Case study: a nanobody against the ribonuclease P protein component

The target was the protein component of ribonuclease P from Pseudomonadota, a small basic protein that assists the enzyme's RNA in trimming precursor tRNAs. The binder was a nanobody of 114 residues. Both chains are numbered sequentially as shown.

Target sequence: MDRLRQRADFVAVANGARASSPAFVLQGRARDDDGPIRVGFTVTKKNGTATERNRIRRRLRALIQRLDVIPMRPHHDYVLVGRRDALTRDFAAMLDDLRTALRRLDRQPAKSGRSQNNIKSGGNRN

Starting nanobody: QVQLVESGGGLVQVGGSLRLSCVVSGSVSFAGTVGWYRQAPGKRREMVADITGFDTTKYAGSVKGRFTISRDNAKKTSYLQMNNVKPEDTGVYYCRLYTLRSYWGQGTQVTVSS

The two are predicted to dock like this:
């Protein structure tokens, strides 16, 4: 698993599929390459002090390190957008939330960054 | 160690059927997506089918309606049922297990004869 680092990739994932949970919003987007699953983490300033935001990031990273229970899709970028509830929510509950969010994304149509055609009402860029 | 072993490849007549298996062993969760890929001589490796841990399937257009991917989580095994095979289905077939890492099998040869 690689870390998502480029701002453009975060923007692309933000325009993809999403599923909300108490401690985070899960965003996901398919890629057109053979590359590994990449995961990014963001926490906006409105969610707390610098110390609180760092704790949120740390707890969300710990979720992803629980590899044996997380069925992620191949050739995808994911972002966990942290929320204040991540400061204190029970870790086992957050794992269940992540599994549920991944299931929700799995049921949604795949979204790609590649533009197919300039079709008016039939075009899908999101 | 993690090991993925494909089996069931071989010679099959055009229009025939073949079933491939991929057994996963070692200290790895079988919760992730399993994919089947193939590579013909002189061509790039391409996705054939995948199946998520939630049993959602996807197929390459060239095999849709002819191939079926499945998984048995208790046996840590994925199957690729190949029906109505065509000459363009010839190649080495690989399974791939996605966790937060990616694991590949060694491949099994499928040859479609006319």
């Amino acid at each position: 698993m690689d870390r998502l680092r480029q701002r453009a990739d975060f923007v692309a994932v933000a325009n993809g599929a999403r599923a909300s949970s108490p401690a985070f919003v899960l965003q996901g987007r398919a890629r057109d390459d053979d590359g590994p699953i990449r995961v990014g983490f963001t926490v906006t300033k409105k969610n707390g002090t610098a110390t609180e935001r760092n704790r949120i990031r740390r707890r969300l990273r710990a979720l992803i390190q629980r590899l044996d229970v997380i069925p992620m899709r191949p050739h995808h970028d994911y972002v966990l957008v942290g929320r204040r509830d991540a400061l204190t929510r029970d870790f086992a509950a957050m794992l269940d939330d992540l599994r549920t969010a991944l299931r929700r994304l799995d049921r949604q149509p795949a979204k790609s960054g590649r533009s197919q055609n300039n079709i008016k009402s039939g075009g899908n860029r999101n | 160690q993690v090991q993925l072993v494909e089996s069931g490849g071989g010679l099959v007549q055009v229009g025939g059927s073949l079933r491939l298996s991929c057994v996963v062993s070692g200290s790895v969760s079988f919760a992730g997506t399993v994919g089947w890929y193939r590579q013909a001589p002189g061509k790039r490796r391409e996705m054939v089918a995948d199946i998520t841990g939630f049993d959602t399937t996807k197929y390459a257009g060239s095999v849709k309606g002819r191939f079926t991917i499945s998984r048995d989580n208790a046996k840590k095994t994925s199957y690729l049922q190949m029906n109505n095979v065509k000459p363009e289905d010839t190649g080495v077939y690989y399974c791939r297990l996605y966790t937060l890492r990616s694991y590949w099998g060694q491949g099994t040869q499928v040859t479609v004869s006319s």

Every structure and every outcome described here was computed by a model, and none was measured in a laboratory.

In the starting pose, the nanobody lay across a loop of the target, roughly D68 to H76, and the helix that carries L102, R103 and D106. From CDR1, T33 hydrogen-bonded to the backbone of the target's M72 and packed on its P74. In CDR2, D50 formed a salt bridge with the target's R73, F54 sat against P71, L102, R103 and D106, and T52 and T56 each hydrogen-bonded to D106. In CDR3, Y98 packed on the target's P74 and H75, while L100 rested on M1, I64 and M72. Edits were tried on this design in turn, and the best design at any point is called the incumbent.

The first mutant carried two edits, K58R in CDR2 and L100W in CDR3. Together they were predicted to strengthen binding, and both were carried forward. K58 had made no steady contact, and R58 gained none that was favorable, lying near the like charge of the target's R73. W100 kept the contacts of L100 and added I37 and V39. The larger aromatic surface probably suits this greasy patch, though the two edits were not separated.

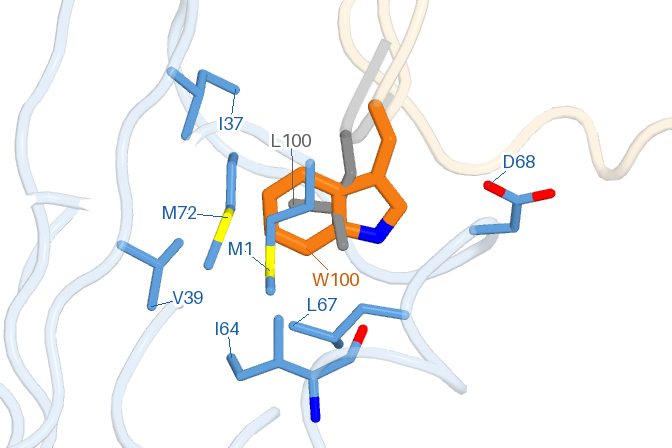
Close-up of L100W, with the old side chain in gray, the new one in orange and target residues, including M1, I37, V39, I64 and M72, in blue. In every panel, a dashed line is a polar contact in that particular model; the text follows the consensus of the predictions, so the two can differ.

The next mutant paired F54L in CDR2 with T99H in CDR3. It was predicted to bind worse than the incumbent, which stayed in place. F54 had packed on the target's P71, L102, R103 and D106, whereas T99 had only grazed I37 and D68. The model gave no trustworthy pose for the mutant, so its new contacts are unknown. Leucine is greasy but smaller and not aromatic, which may leave the F54 site less well filled; the share owed to T99H is unclear.

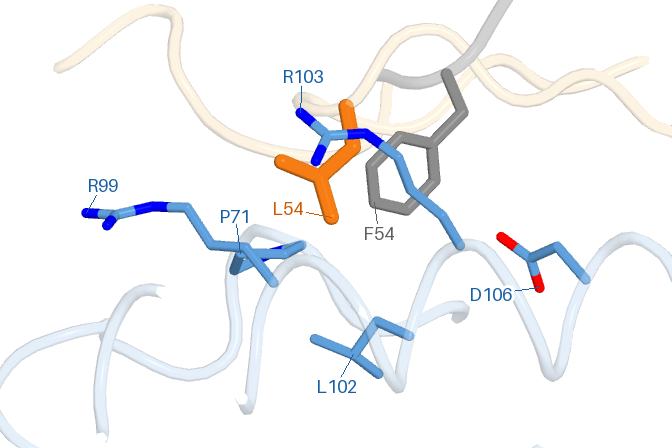
Close-up of F54L beside the target's P71, R99, L102, R103 and D106.

T52S, a single edit in CDR2, came next. It was computed to be favorable, and S52 joined the incumbent. T52 had packed on the target's R73 and D106 and hydrogen-bonded to D106. The smaller S52 kept the hydrogen bond but lost the packing. The contacts therefore show what was preserved, not why the prediction improved.

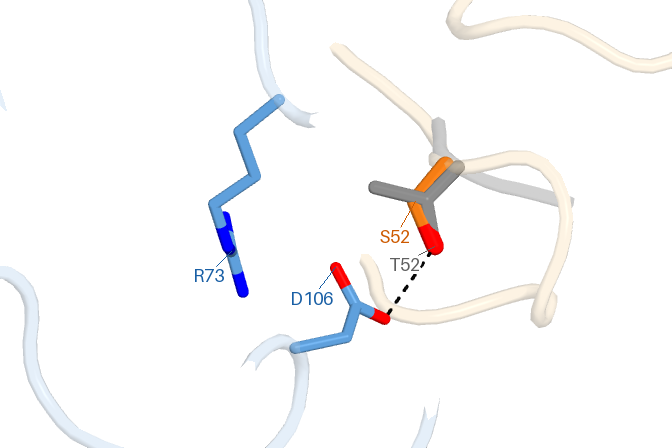
Close-up of T52S beside the target's R73 and D106.

Another mutant combined F54E and T56S, both in CDR2. Binding was predicted to be far weaker, and the incumbent was retained. F54 had its packing against P71, L102, R103 and D106 of the target, and T56 its hydrogen bond to D106. No reliable pose emerged for the replacements. Glutamate puts a negative charge where a greasy ring had been, close to the acidic D106, a likely source of trouble, but T56S may also have contributed.

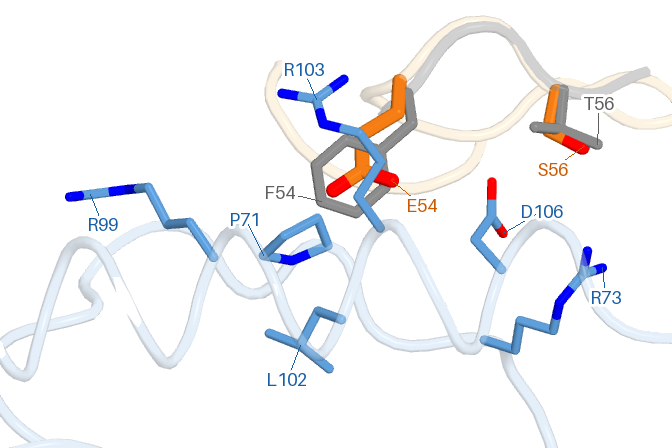
F54E and T56S laid onto the earlier design's pose, near the target's P71, R73, L102, R103 and D106.

In the following mutant, G53N in CDR2 was joined by Y98T in CDR3. The pair was predicted to bind better than the incumbent, and both edits were kept. G53 had made no steady contact; N53 packed on the target's V69 and P71. Y98 had packed on P74 and H75, while the smaller T98 packed on I37 and P74. The pose also shifted: the backbone of A31 now hydrogen-bonded to that of the target's I70, T33 hydrogen-bonded to the backbone of M72, and D50 formed its salt bridge with R73, although T33 lost its packing on P74. These changes may together account for the gain, which cannot be assigned to either edit.

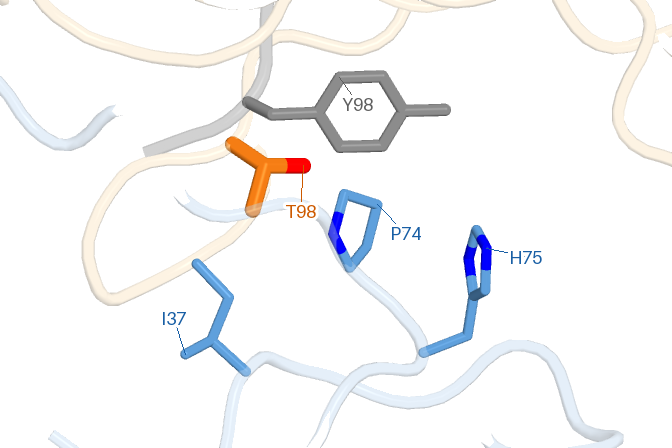
Close-up of Y98T beside the target's I37, P74 and H75.

V34I altered a CDR1 residue. The mutant was computed to be about neutral, so the incumbent did not change. Neither V34 nor I34 made a steady contact with the target. Adding one methylene group to a greasy side chain away from the interface would be expected to matter little.

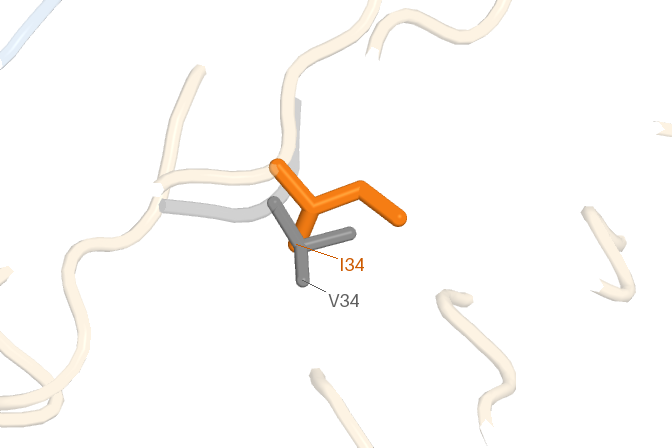
Close-up of V34I, where no target residue is close enough to be drawn.

R58W then replaced the arginine in CDR2. This single edit was predicted to weaken binding greatly, and R58 stayed. In the incumbent, R58 packed on the target's R73 despite their like charges and hydrogen-bonded to H76. The mutant had no dependable pose. Tryptophan is large but uncharged and has far less hydrogen-bonding capacity, so the polar role of R58 was probably not replaced.

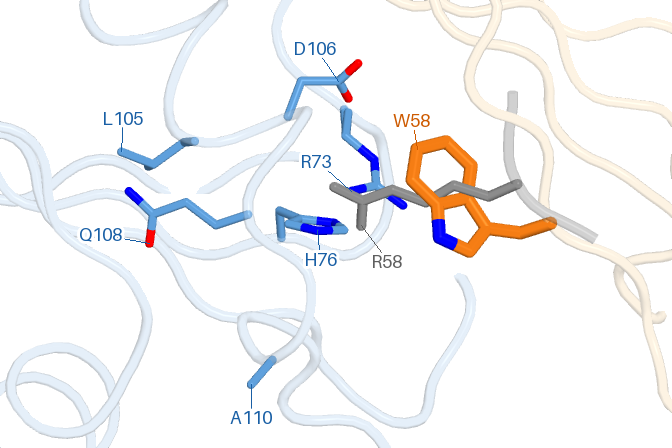
Close-up of R58W beside the target's R73, H76, D106 and other nearby residues.

W100L returned position 100 in CDR3 to its original leucine. By itself, the edit was computed to be highly unfavorable, and W100 remained. W100 had packed on the target's M1, I37, V39, I64, I70 and M72. The pose of L100 could not be modelled with confidence. Both side chains are greasy, so the greater size and aromatic surface of tryptophan probably matter here.

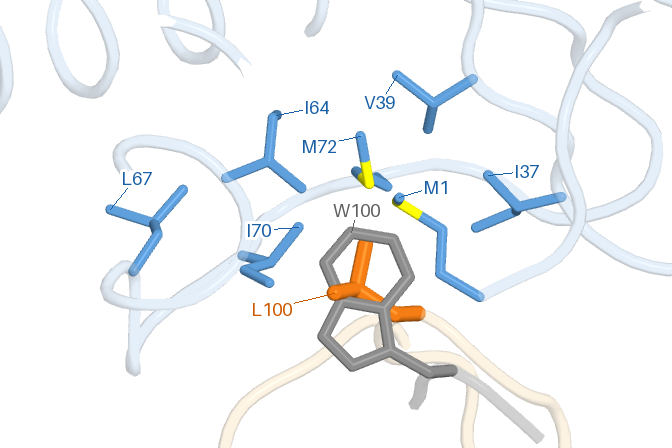
Close-up of W100L beside the target's M1, I37, V39, I64, I70 and M72.

T57A was a lone edit in CDR2. It was predicted to strengthen binding, and A57 entered the incumbent. Neither T57 nor A57 made a steady contact with the target. Changes appeared elsewhere: T33 packed on P74, R45 formed a salt bridge with the target's D34, and R96 hydrogen-bonded to the backbone of the target's G35, while N53 lost its packing on P71. The added polar contacts may be part of the gain, but nothing shows how residue 57 would cause them.

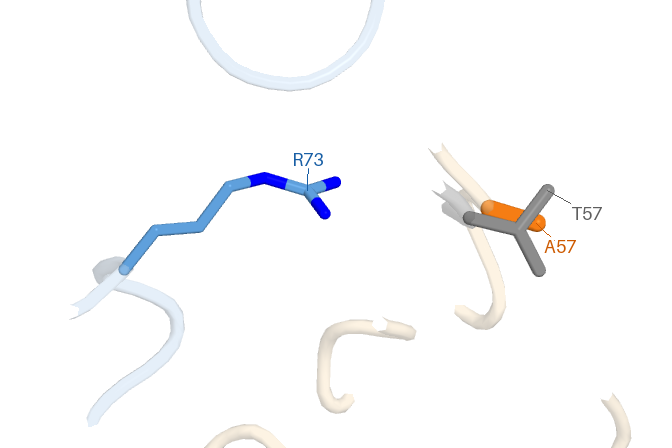
Close-up of T57A, with the target's R73 nearby.

With R58G, the CDR2 arginine was cut back to a residue with no side chain. The mutant was predicted to bind worse, so the incumbent kept R58. By this stage R58 packed on the target's R73 and A110 and hydrogen-bonded to the backbone of D106 and Q108. G58 no more than brushed R73, and renewed packing of N53 on P71 did not make up the difference. The lost hydrogen bonds are a plausible reason.

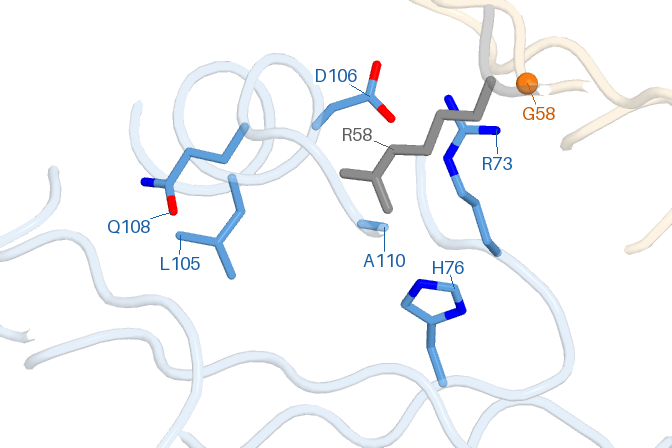
Close-up of R58G beside the target's R73, D106, Q108 and A110.

The next mutant changed two CDR2 residues, D50W and R58A. Its predicted binding was far worse, and neither edit was adopted. D50 had held a salt bridge with the target's R73, and R58 had its backbone hydrogen bonds to D106 and Q108. The mutant's pose was not credible, so no new contacts can be described. Neither replacement carries a charge, which would remove both the acid facing R73 and the arginine's polar reach. The two losses were not separated.

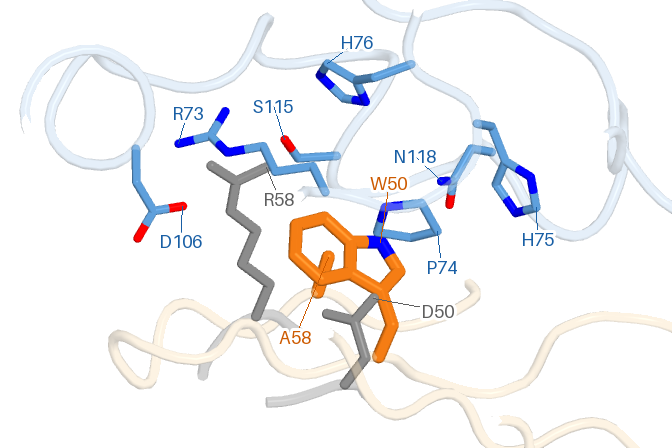
Close-up of R58A and D50W near the target's R73, H75, H76 and D106.

A31R in CDR1 and D50E in CDR2 were tried together. Binding was predicted to be about the same, and the incumbent stood. A31 had packed on the target's V69 and paired backbone to backbone with I70. R31 kept both contacts, packed on D68 and I70 too, and hydrogen-bonded to the backbone of L67. E50 preserved the salt bridge with R73 and added a hydrogen bond to H75, while T33 lost its packing on R73. Keeping the acid probably preserved the charge match, but the extra contacts brought no predicted benefit.

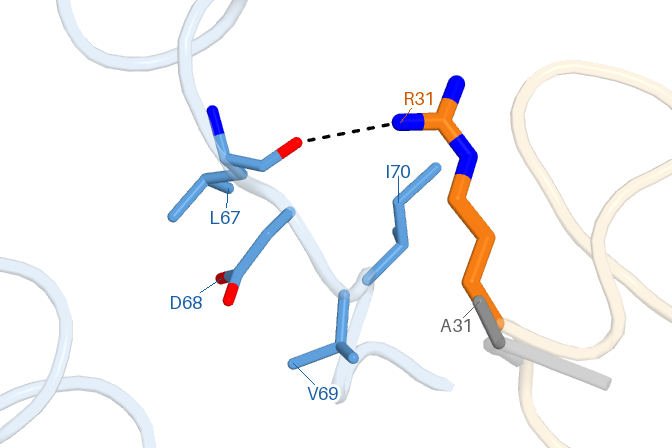
Close-up of A31R beside the target's L67, D68, V69 and I70.

G32E placed an acid in CDR1. On its own, this edit was computed to be strongly unfavorable, and G32 was retained. G32 had just touched the target's I70. E32 packed on V69 and I70 and hydrogen-bonded to the backbone of I70, while Y37 gained packing on D34 and N53 on P71. In exchange, A31 lost its backbone pairing with I70, and T56 its packing on D106. Losing that pairing may have cost more than the new contacts returned.

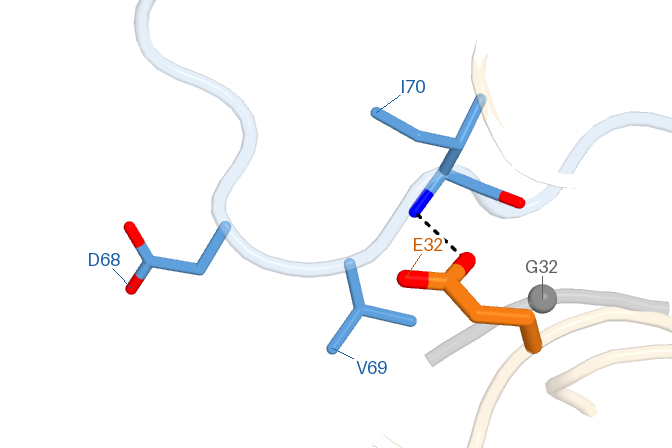
Close-up of G32E beside the target's D68, V69 and I70.

Y59K changed a residue at the end of CDR2. The mutant was predicted to bind about as well as the incumbent, which was left as it was. Neither Y59 nor K59 made a steady contact with the target. R58 gained a hydrogen bond to the backbone of L105, with no predicted improvement. An edit outside the contact surface would be expected to have little effect.

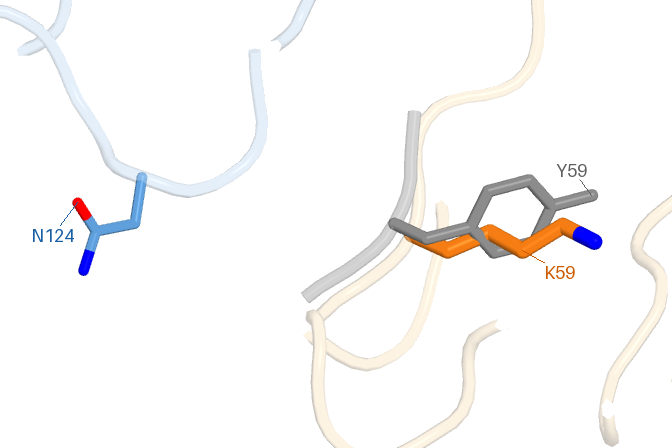
Close-up of Y59K, with the target's N124 nearby.

Another pair joined G32N in CDR1 to R58Y in CDR2. It was predicted to weaken binding greatly, and the incumbent was unchanged. N32 hydrogen-bonded to the backbone of the target's I70. Y58 packed on R73 and kept a hydrogen bond to the backbone of D106, but lost the one to Q108 and the packing on A110. The pose shifted, and the A31 pairing with I70 disappeared again, as did T33's packing on R73 and T56's on D106. New contacts from S52 to R73 and from N53 to P71 did not compensate. The broken backbone pairing and the missing arginine are both plausible causes.

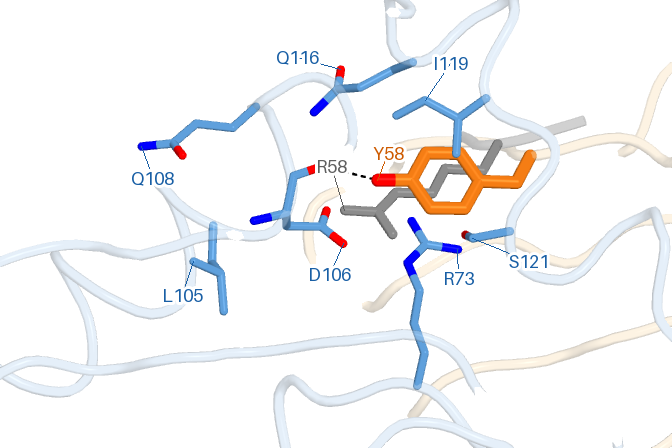
Close-up of R58Y beside the target's R73, L105, D106 and Q108.

S52T in CDR2 was combined with R96K in CDR3. The mutant was computed to be no better or worse than the incumbent, which therefore stayed. T52 kept the hydrogen bond to D106 and added packing on P71, R73 and D106. R96 had hydrogen-bonded to the backbone of the target's D34 and G35 and packed on P74; K96 merely skimmed P74 and H75. Packing of T33 on R73 and of R58 on A110 was lost, as was the R45 salt bridge with D34. Gains and losses may have offset each other, but the edits were not separated.

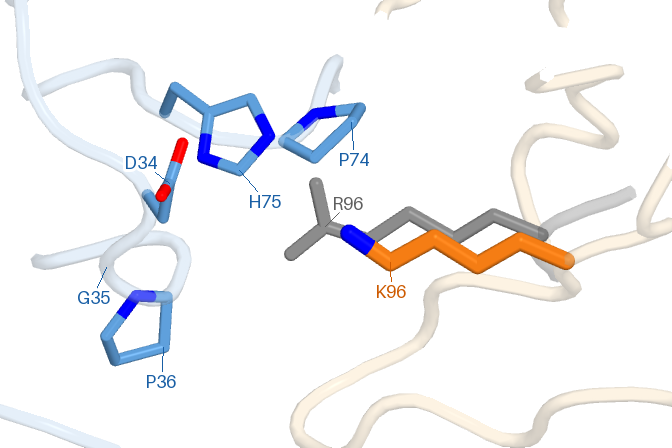
Close-up of R96K beside the target's D34, G35, P36, P74 and H75.

The best design overall was thus the incumbent that gained T57A. It differs from the start by K58R, L100W, T52S, G53N, Y98T and T57A, and was predicted to bind far better.

Final nanobody: QVQLVESGGGLVQVGGSLRLSCVVSGSVSFAGTVGWYRQAPGKRREMVADISNFDTARYAGSVKGRFTISRDNAKKTSYLQMNNVKPEDTGVYYCRLTTWRSYWGQGTQVTVSS

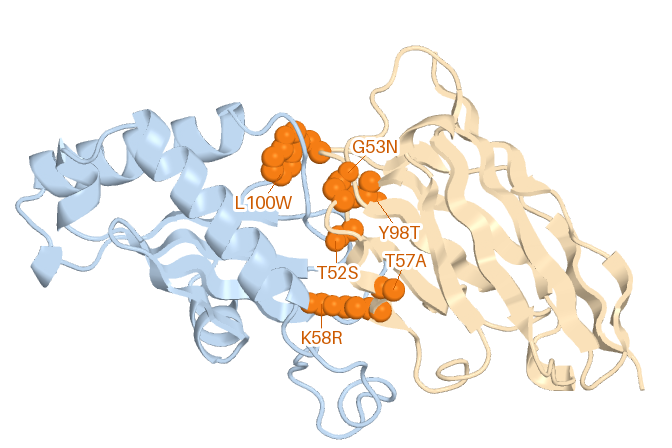
The whole final complex, with the target in pale blue, the binder in pale orange and the side chains that differ from the start as orange spheres.

For this target, the predictions favor a broad aromatic side chain at binder position 100, where tryptophan covers the greasy patch of M1, I37, V39, I64, I70 and M72; leucine alone was much worse. They also favor arginine at 58, which reaches the backbone of D106 and Q108. Glycine and tryptophan each failed there alone, and alanine and tyrosine failed alongside other edits. Glycine is favored at 32, where glutamate alone was strongly unfavorable, perhaps because the neighboring A31 must pair with the backbone of I70.

Other lessons are less certain. An acid at 50 suits the target's R73, and aspartate or glutamate seems acceptable. Phenylalanine at 54 fits against P71, L102, R103 and D106, though both replacements were tested with a companion edit. A small hydroxyl residue at 52 keeps the bond to D106, with serine favored over threonine when tested alone. Asparagine at 53 and threonine at 98 helped as a pair, and alanine at 57 helped for reasons the contacts leave open. Positions 34 and 59 tolerated the single changes tried.

The predictions advise against trading R58 for a side chain with less polar reach, placing an acid at 32, or shrinking W100. They also caution against counting contacts: several mutants gained some and were still predicted to bind no better, or much worse.